Replacements in a nanobody directed at a dioxygenase LigA subunit domain

An arginine on one of the target's helices stood out at the binding site, forming hydrogen bonds with the backbone of two separate loops of the starting nanobody. The target was an extradiol ring-cleavage dioxygenase LigAB LigA subunit domain-containing protein from Emcibacter, possibly a single domain of it. All structures, and all gains, losses and ties in binding, were computed rather than measured.

Target sequence: MSVNALEAALWQLYLHPGDADSFRSDAASYAADYRVTDKERELLVSVDVMGLIDHGVNSLLVLMAFQTIYGPERLHDYFDIVNAPAA

Starting nanobody: QVQLQESGGGLVQAGGSLRLSCAASGHTSSINTTGWFRQAPGKEREFVGAILFVTNYISYADSVKDRFTISRDNAKNTVYLEMNNLKPEDTAVYYCAANLKVRSTYRSVSDYDYWGQGTQVTVSS

Here is the predicted structure of the unmutated complex.
Amino acid sequence: MSVNALEAALWQLYLHPGDADSFRSDAASYAADYRVTDKERELLVSVDVMGLIDHGVNSLLVLMAFQTIYGPERLHDYFDIVNAPAA
Amino acid sequence: QVQLQESGGGLVQAGGSLRLSCAASGHTSSINTTGWFRQAPGKEREFVGAILFVTNYISYADSVKDRFTISRDNAKNTVYLEMNNLKPEDTAVYYCAANLKVRSTYRSVSDYDYWGQGTQVTVSS
Repeated sequence: MSVNALEAALWQLYLHPGDADSFRSDAASYAADYRVTDKERELLVSVDVMGLIDHGVNSLLVLMAFQTIYGPERLHDYFDIVNAPAA
Repeated sequence: QVQLQESGGGLVQAGGSLRLSCAASGHTSSINTTGWFRQAPGKEREFVGAILFVTNYISYADSVKDRFTISRDNAKNTVYLEMNNLKPEDTAVYYCAANLKVRSTYRSVSDYDYWGQGTQVTVSS
């Protein structure tokens, strides 16, 4: 299922620093290795935190991937996003 | 603190091309996203496109997709908007914008904290 592929893509970023480096360099190319829908690919390459969670991705995995991509110094931005009023 | 300055605007005939530049100064290493917006007379400021620095992902408004191209020159702290096949409805003041926080969204005016002064693009028919 596409959600499983999306979670696999995020999980690999956490497990493998080289994959995180590849993603930061060219997220679209990274996403091409996974069988995701166009919507899921957009969520992944934009690192759309609330979009990923609303799509059904495990929220802890989203947090871990965010921290891996942006670093721990940006973690307050993550919590600002998830604690913001719904748009 | 980040300062943005647009340049490259002007008058062009329909079908022509222009390249806009958004030069950033100040704390430029902290920029996460640069977006392009435009405001036609009597209309609200609307999203044109954005580049997300962390992933190099680029998104465009549907109305300009395939005609406009965003690119970035990190050495010059400059983001470009290449506009091709320009139409009279593209006439507007073009603004670049930046945010220093990571946000879930990038297509709304409220997603950006820093703005340039704008550059006028006029497309004659």

Numbering ran sequentially along each chain, without an antibody numbering scheme. Each replacement was made in the baseline, the best design up to that point, and compared with it.

Trial 1. With S30E, predicted binding came out about equal to the baseline. This CDR1 position hydrogen-bonded to target R74 through its backbone before and after. Glutamate could in principle have paired with the arginine, but no salt bridge appeared. Serine was kept.

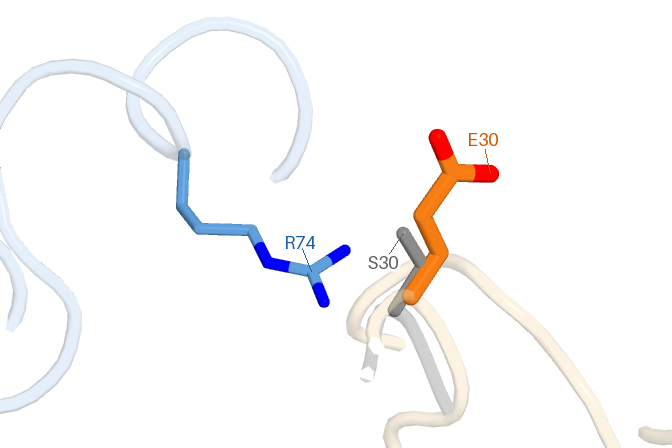
S30E beside target R74, with the old side chain in gray, the new one in orange and target residues in blue. Each close-up shows one of several predicted models, with close polar atoms joined by dashes; only those that persist from model to model count as bonds in the text.

Trial 2. The binder bearing V102L was predicted to perform like the baseline. In CDR3, leucine kept valine's packing against target F66, Y70 and D77 and also reached I81, but the backbone hydrogen bond to D77 disappeared. Target R74 gained a bond to binder N32 while losing those to binder S30 and L100. These changes may have cancelled out, and valine stayed.

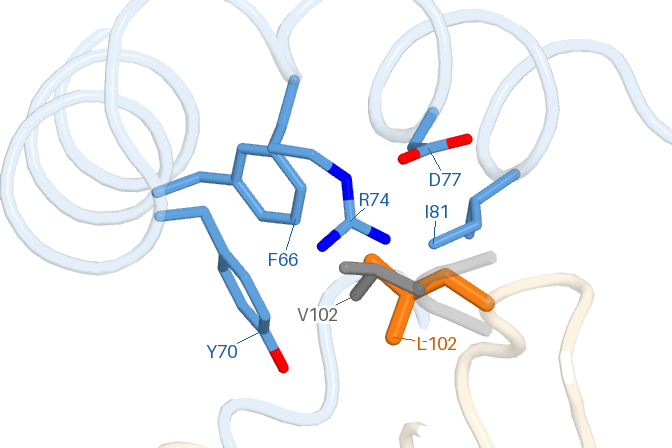
V102L with target F66, Y70, R74, D77 and I81.

Trial 3. For S30F, computed binding was essentially unchanged. The backbone bond to target R74 persisted, and the aromatic ring found no partner on the target. The replacement was not adopted.

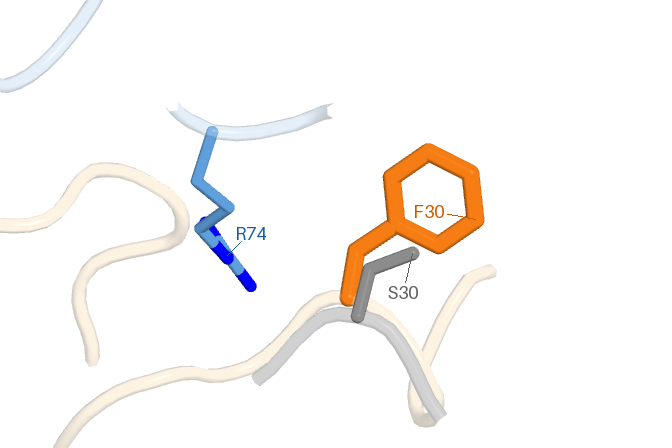
S30F with target R74.

Trial 4. S30Y left predicted binding steady and was also set aside. Again, only the backbone bonded to target R74. Small, acidic and aromatic residues had all behaved alike here, suggesting that the side chain mattered little.

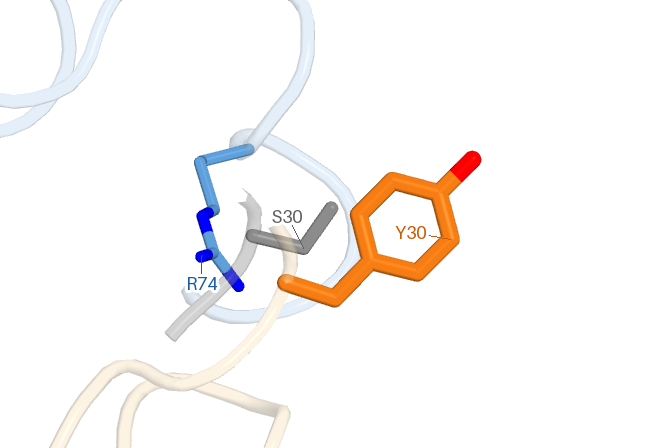
S30Y with target R74.

Trial 5. The T55N variant's modelled grip on the target was tighter than before. In CDR2, asparagine preserved threonine's contacts with target F23 and A27 and its hydrogen bond to the V45 backbone, while adding packing against R24. Its slightly longer, still compact polar side chain probably fitted this spot more fully. T55N entered the baseline.

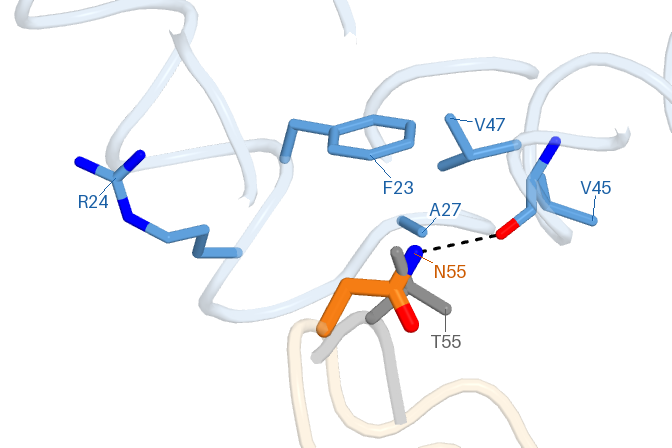
T55N with target F23, R24, A27, V45 and V47.

Trial 6. With N55F in place, predicted binding fell sharply. The variant could not be placed reliably on the target, so its contacts were unknown. Phenylalanine has no side-chain group to bond with the target's V45 backbone, and may have been too bulky for a space that had accepted threonine and asparagine. N55 was retained.

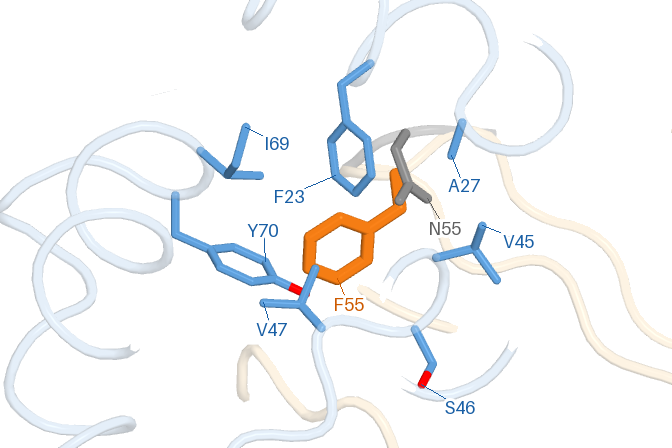
N55F laid onto the earlier design's pose, with target F23, A27, V45, S46, V47, I69 and Y70.

Trial 7. With V54F, computed binding came out weaker than for the baseline. Valine in CDR2 had rested against target I69 and Y70, and phenylalanine additionally reached F23 and V47. Binder K101 gained contact with target D77, but binder N55 lost its packing on F23. The ring may have crowded its neighbour at a cost that outweighed the extra hydrophobic contact. Valine remained.

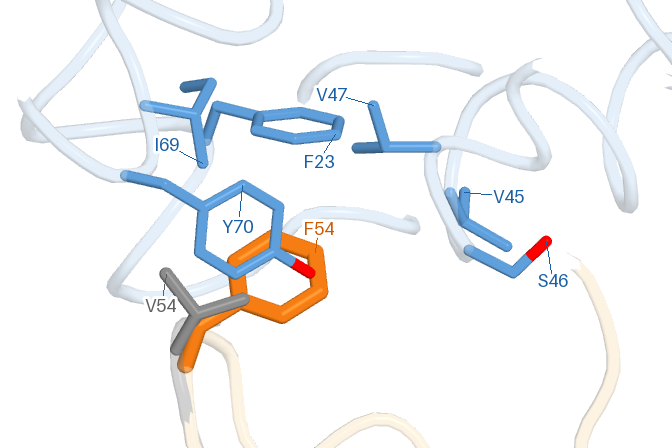
V54F with target F23, V45, S46, V47, I69 and Y70.

Trial 8. The binder bearing T33R outperformed the baseline in the prediction. Threonine in CDR1 had made no lasting target contact, and arginine only grazed target Y70. Elsewhere, binder Y106 gained packing against target E42. These small changes did not clearly explain the gain, which may have been indirect. T33R was carried forward alongside T55N.

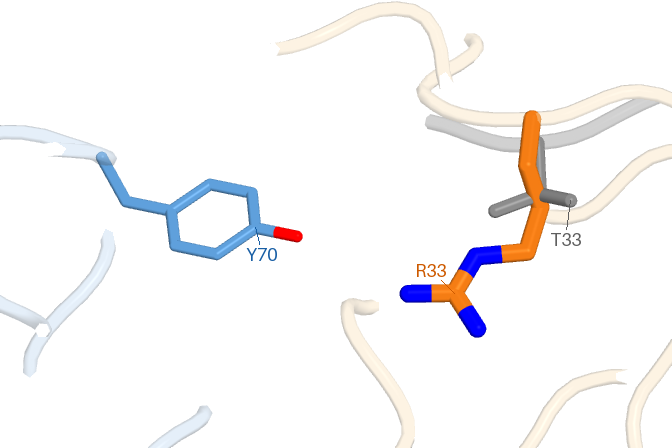
T33R with target Y70.

Trial 9. For L100T, predicted binding persisted at the baseline level. This CDR3 position bonded to target R74 through its backbone with either residue, which probably explained why a smaller, polar side chain was tolerated. Leucine was kept.

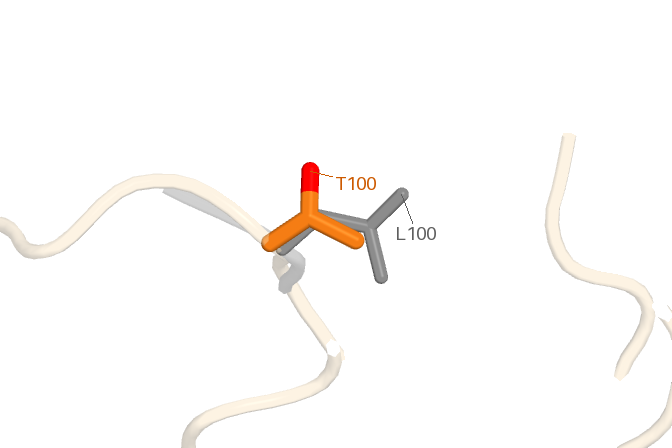
L100T, with no target residue close enough to be drawn.

Trial 10. Y57M weakened predicted binding. Methionine maintained this CDR2 position's packing against target V45 but, lacking tyrosine's hydroxyl, gave up the hydrogen bond to E42. CDR3 also suffered: binder V102 lost contact with target R74, binder S104 its bond to the M50 backbone, and binder Y106 its packing on E42. Tyrosine, which was retained, appeared to steady the interface beyond its own contacts.

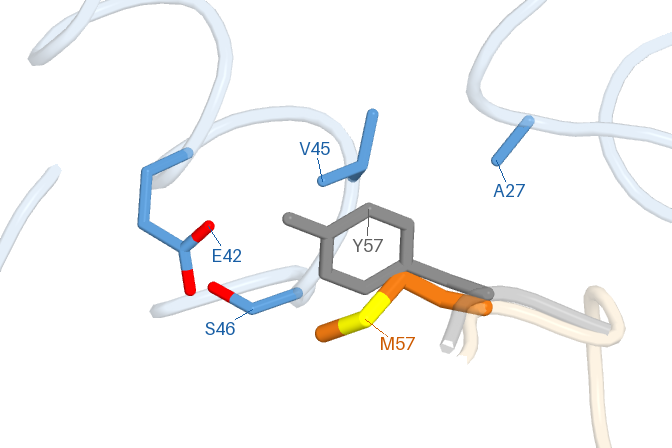
Y57M with target A27, E42, V45 and S46.

Trial 11. The S104M variant's modelled grip was looser than before. Serine in CDR3 had hydrogen-bonded to target D48 and the M50 backbone. Methionine exchanged both bonds for packing against D48, V49 and I81, while binder Y106 lost its packing on target E42 and S46. Nonpolar contact seemed a poor substitute for the bonds, and serine stayed.

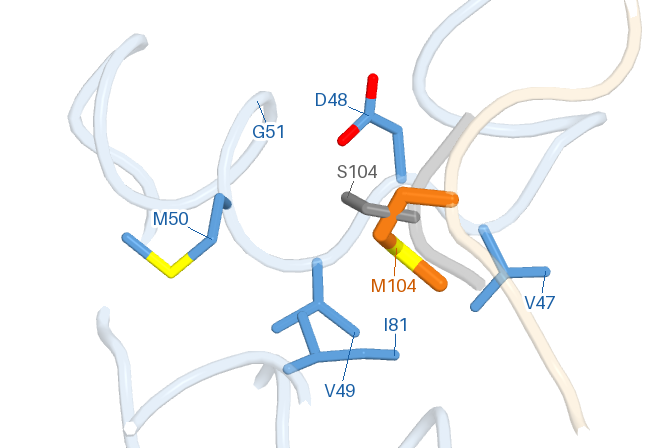
S104M with target V47, D48, V49, M50, G51 and I81.

Trial 12. With S104A in place, computed binding fell. Alanine made neither hydrogen bond and only brushed target D48 and I81. Because it removed the hydroxyl without adding bulk, and no contacts were lost elsewhere, the result pointed to serine's hydrogen bonds themselves as important. It was not adopted.

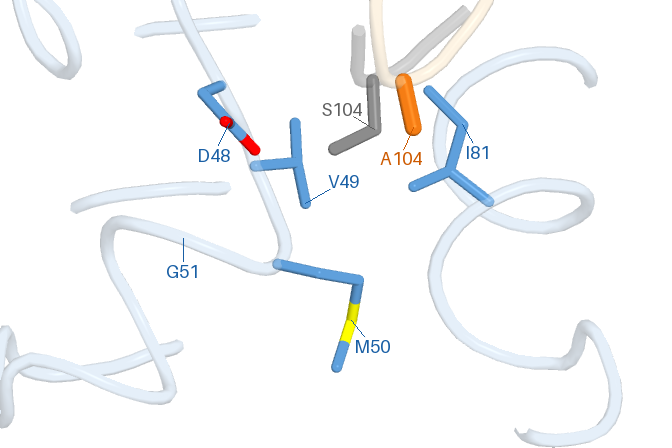
S104A with target D48, V49, M50, G51 and I81.

Trial 13. With S104Y, predicted binding came out below the baseline. Tyrosine lay against target D48 and I81 without restoring either hydrogen bond, and binder Y106 again lost its packing on target E42 and S46. A hydroxyl at the end of a large ring was presumably too far out to do serine's job, so the baseline stood.

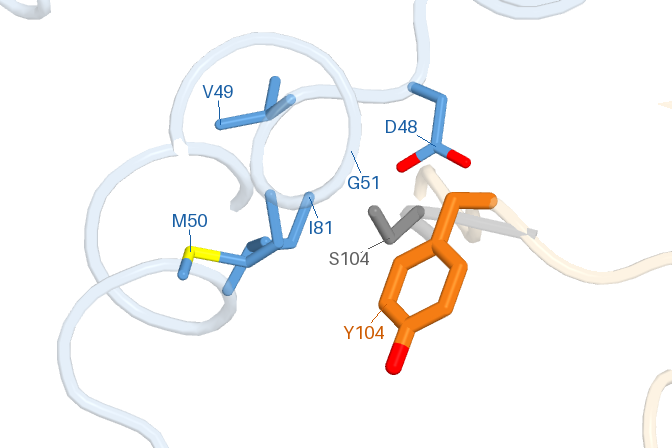
S104Y with target D48, V49, M50, G51 and I81.

Trial 14. The binder bearing S104L was predicted to underperform the baseline by a wide margin. Leucine contacted target D48, M50 and I81, but both hydrogen bonds and the same binder Y106 packing were lost. Missing bonds were common to all four replacements here, although the contacts did not explain why leucine fared worst. S104 was retained.

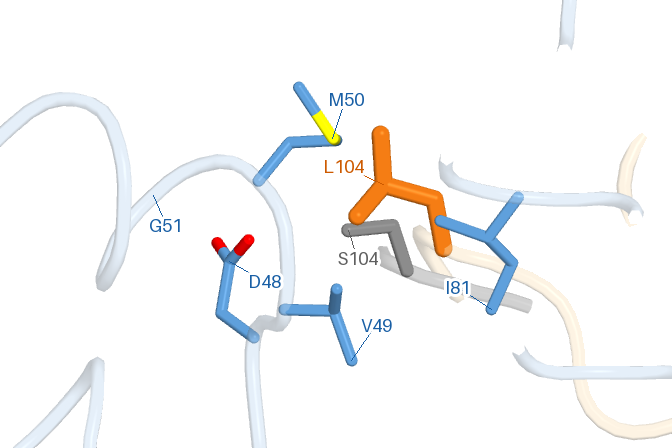
S104L with target D48, V49, M50, G51 and I81.

Trial 15. For Y106L, computed binding was about the same. Tyrosine in CDR3 had hydrogen-bonded to target E42 and packed against E42 and S46, whereas leucine only skimmed S46. Binder Y57 gained packing on S46, perhaps compensating. Of the two tyrosines bonded to E42, Y106 thus seemed the more dispensable, though it stayed in the baseline.

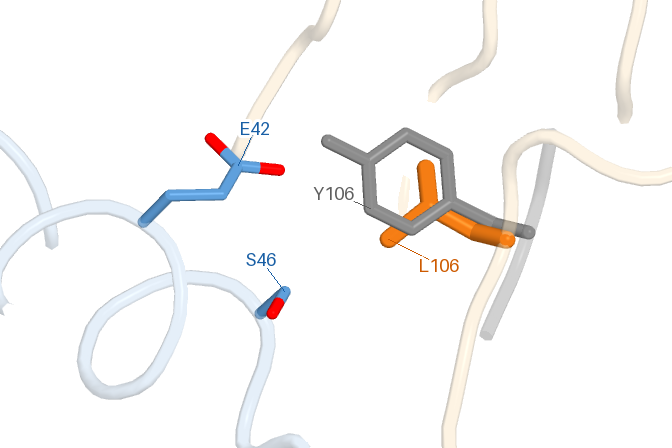
Y106L with target E42 and S46.

Trial 16. L52F improved predicted binding. Both residues at this CDR2 position packed against target S46, and no new partner appeared. The broad, flat ring may have covered that small residue better or supported the loop, but the contacts alone did not establish a cause. L52F joined the baseline.

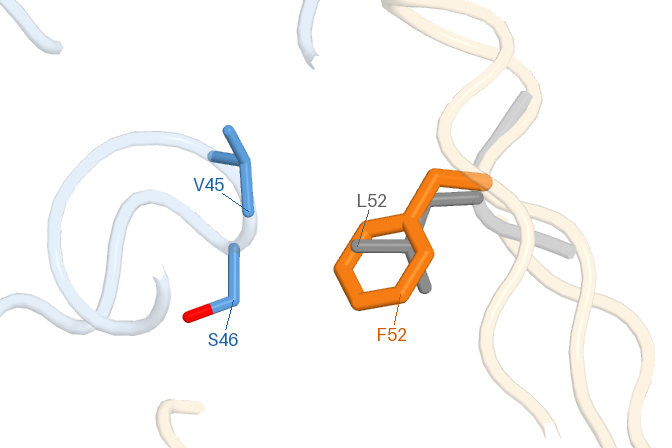
L52F with target V45 and S46.

Trial 17. The N99S variant's modelled grip was no tighter or looser than before. Neither residue at this CDR3 position made persistent contact with the target, consistent with the neutral result. Asparagine was kept.

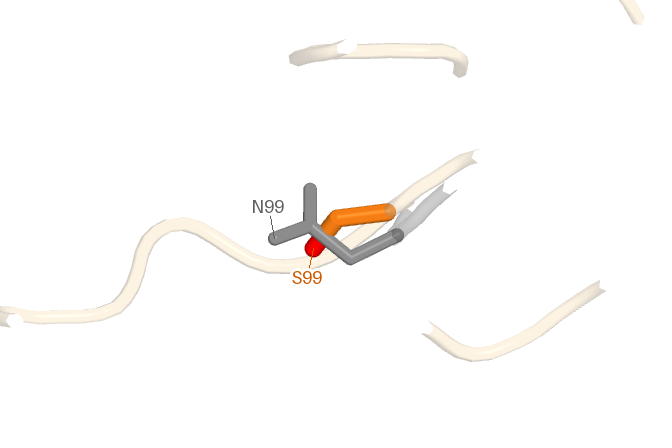
N99S, with no target residue close enough to be drawn.

The best design overall carried T33R+L52F+T55N. It was predicted to bind far better than the starting nanobody, with a confidently modelled interface.

Final sequence: QVQLQESGGGLVQAGGSLRLSCAASGHTSSINRTGWFRQAPGKEREFVGAIFFVNNYISYADSVKDRFTISRDNAKNTVYLEMNNLKPEDTAVYYCAANLKVRSTYRSVSDYDYWGQGTQVTVSS

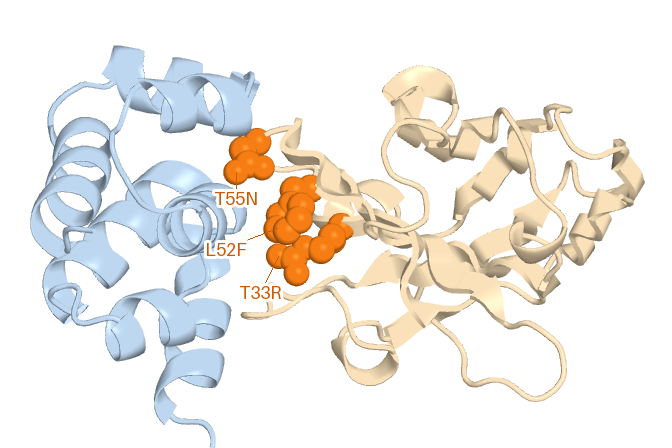
The whole final complex, with the target in pale blue, the binder in pale orange and the side chains that differ from the start as orange spheres.

For this target, the predictions favored precisely placed polar groups. Binder position 104 called for serine, bonded to target D48 and the M50 backbone. Position 55 called for a compact polar residue, with asparagine best among those tried, bonded to the target backbone at V45 and, in the final model, A27. Position 57 favored tyrosine, spanning target E42 and V45.

Around these, the predictions favored a modest aliphatic residue at binder 54 against target I69 and Y70, valine or leucine at 102 against F66 and Y70, phenylalanine at 52 over S46, and arginine at 33. Binder N56 bonded to the target's R24 and S25 backbone and binder K101 formed a salt bridge with target D80, but neither was varied. Binder positions 30 and 100, which held target R74 through their backbones, tolerated the replacements tried, as did 99 and 106. The changes to avoid, by these predictions, were phenylalanine at 54 or 55 and any trade of the hydrogen bonds at 57 or 104 for nonpolar contact.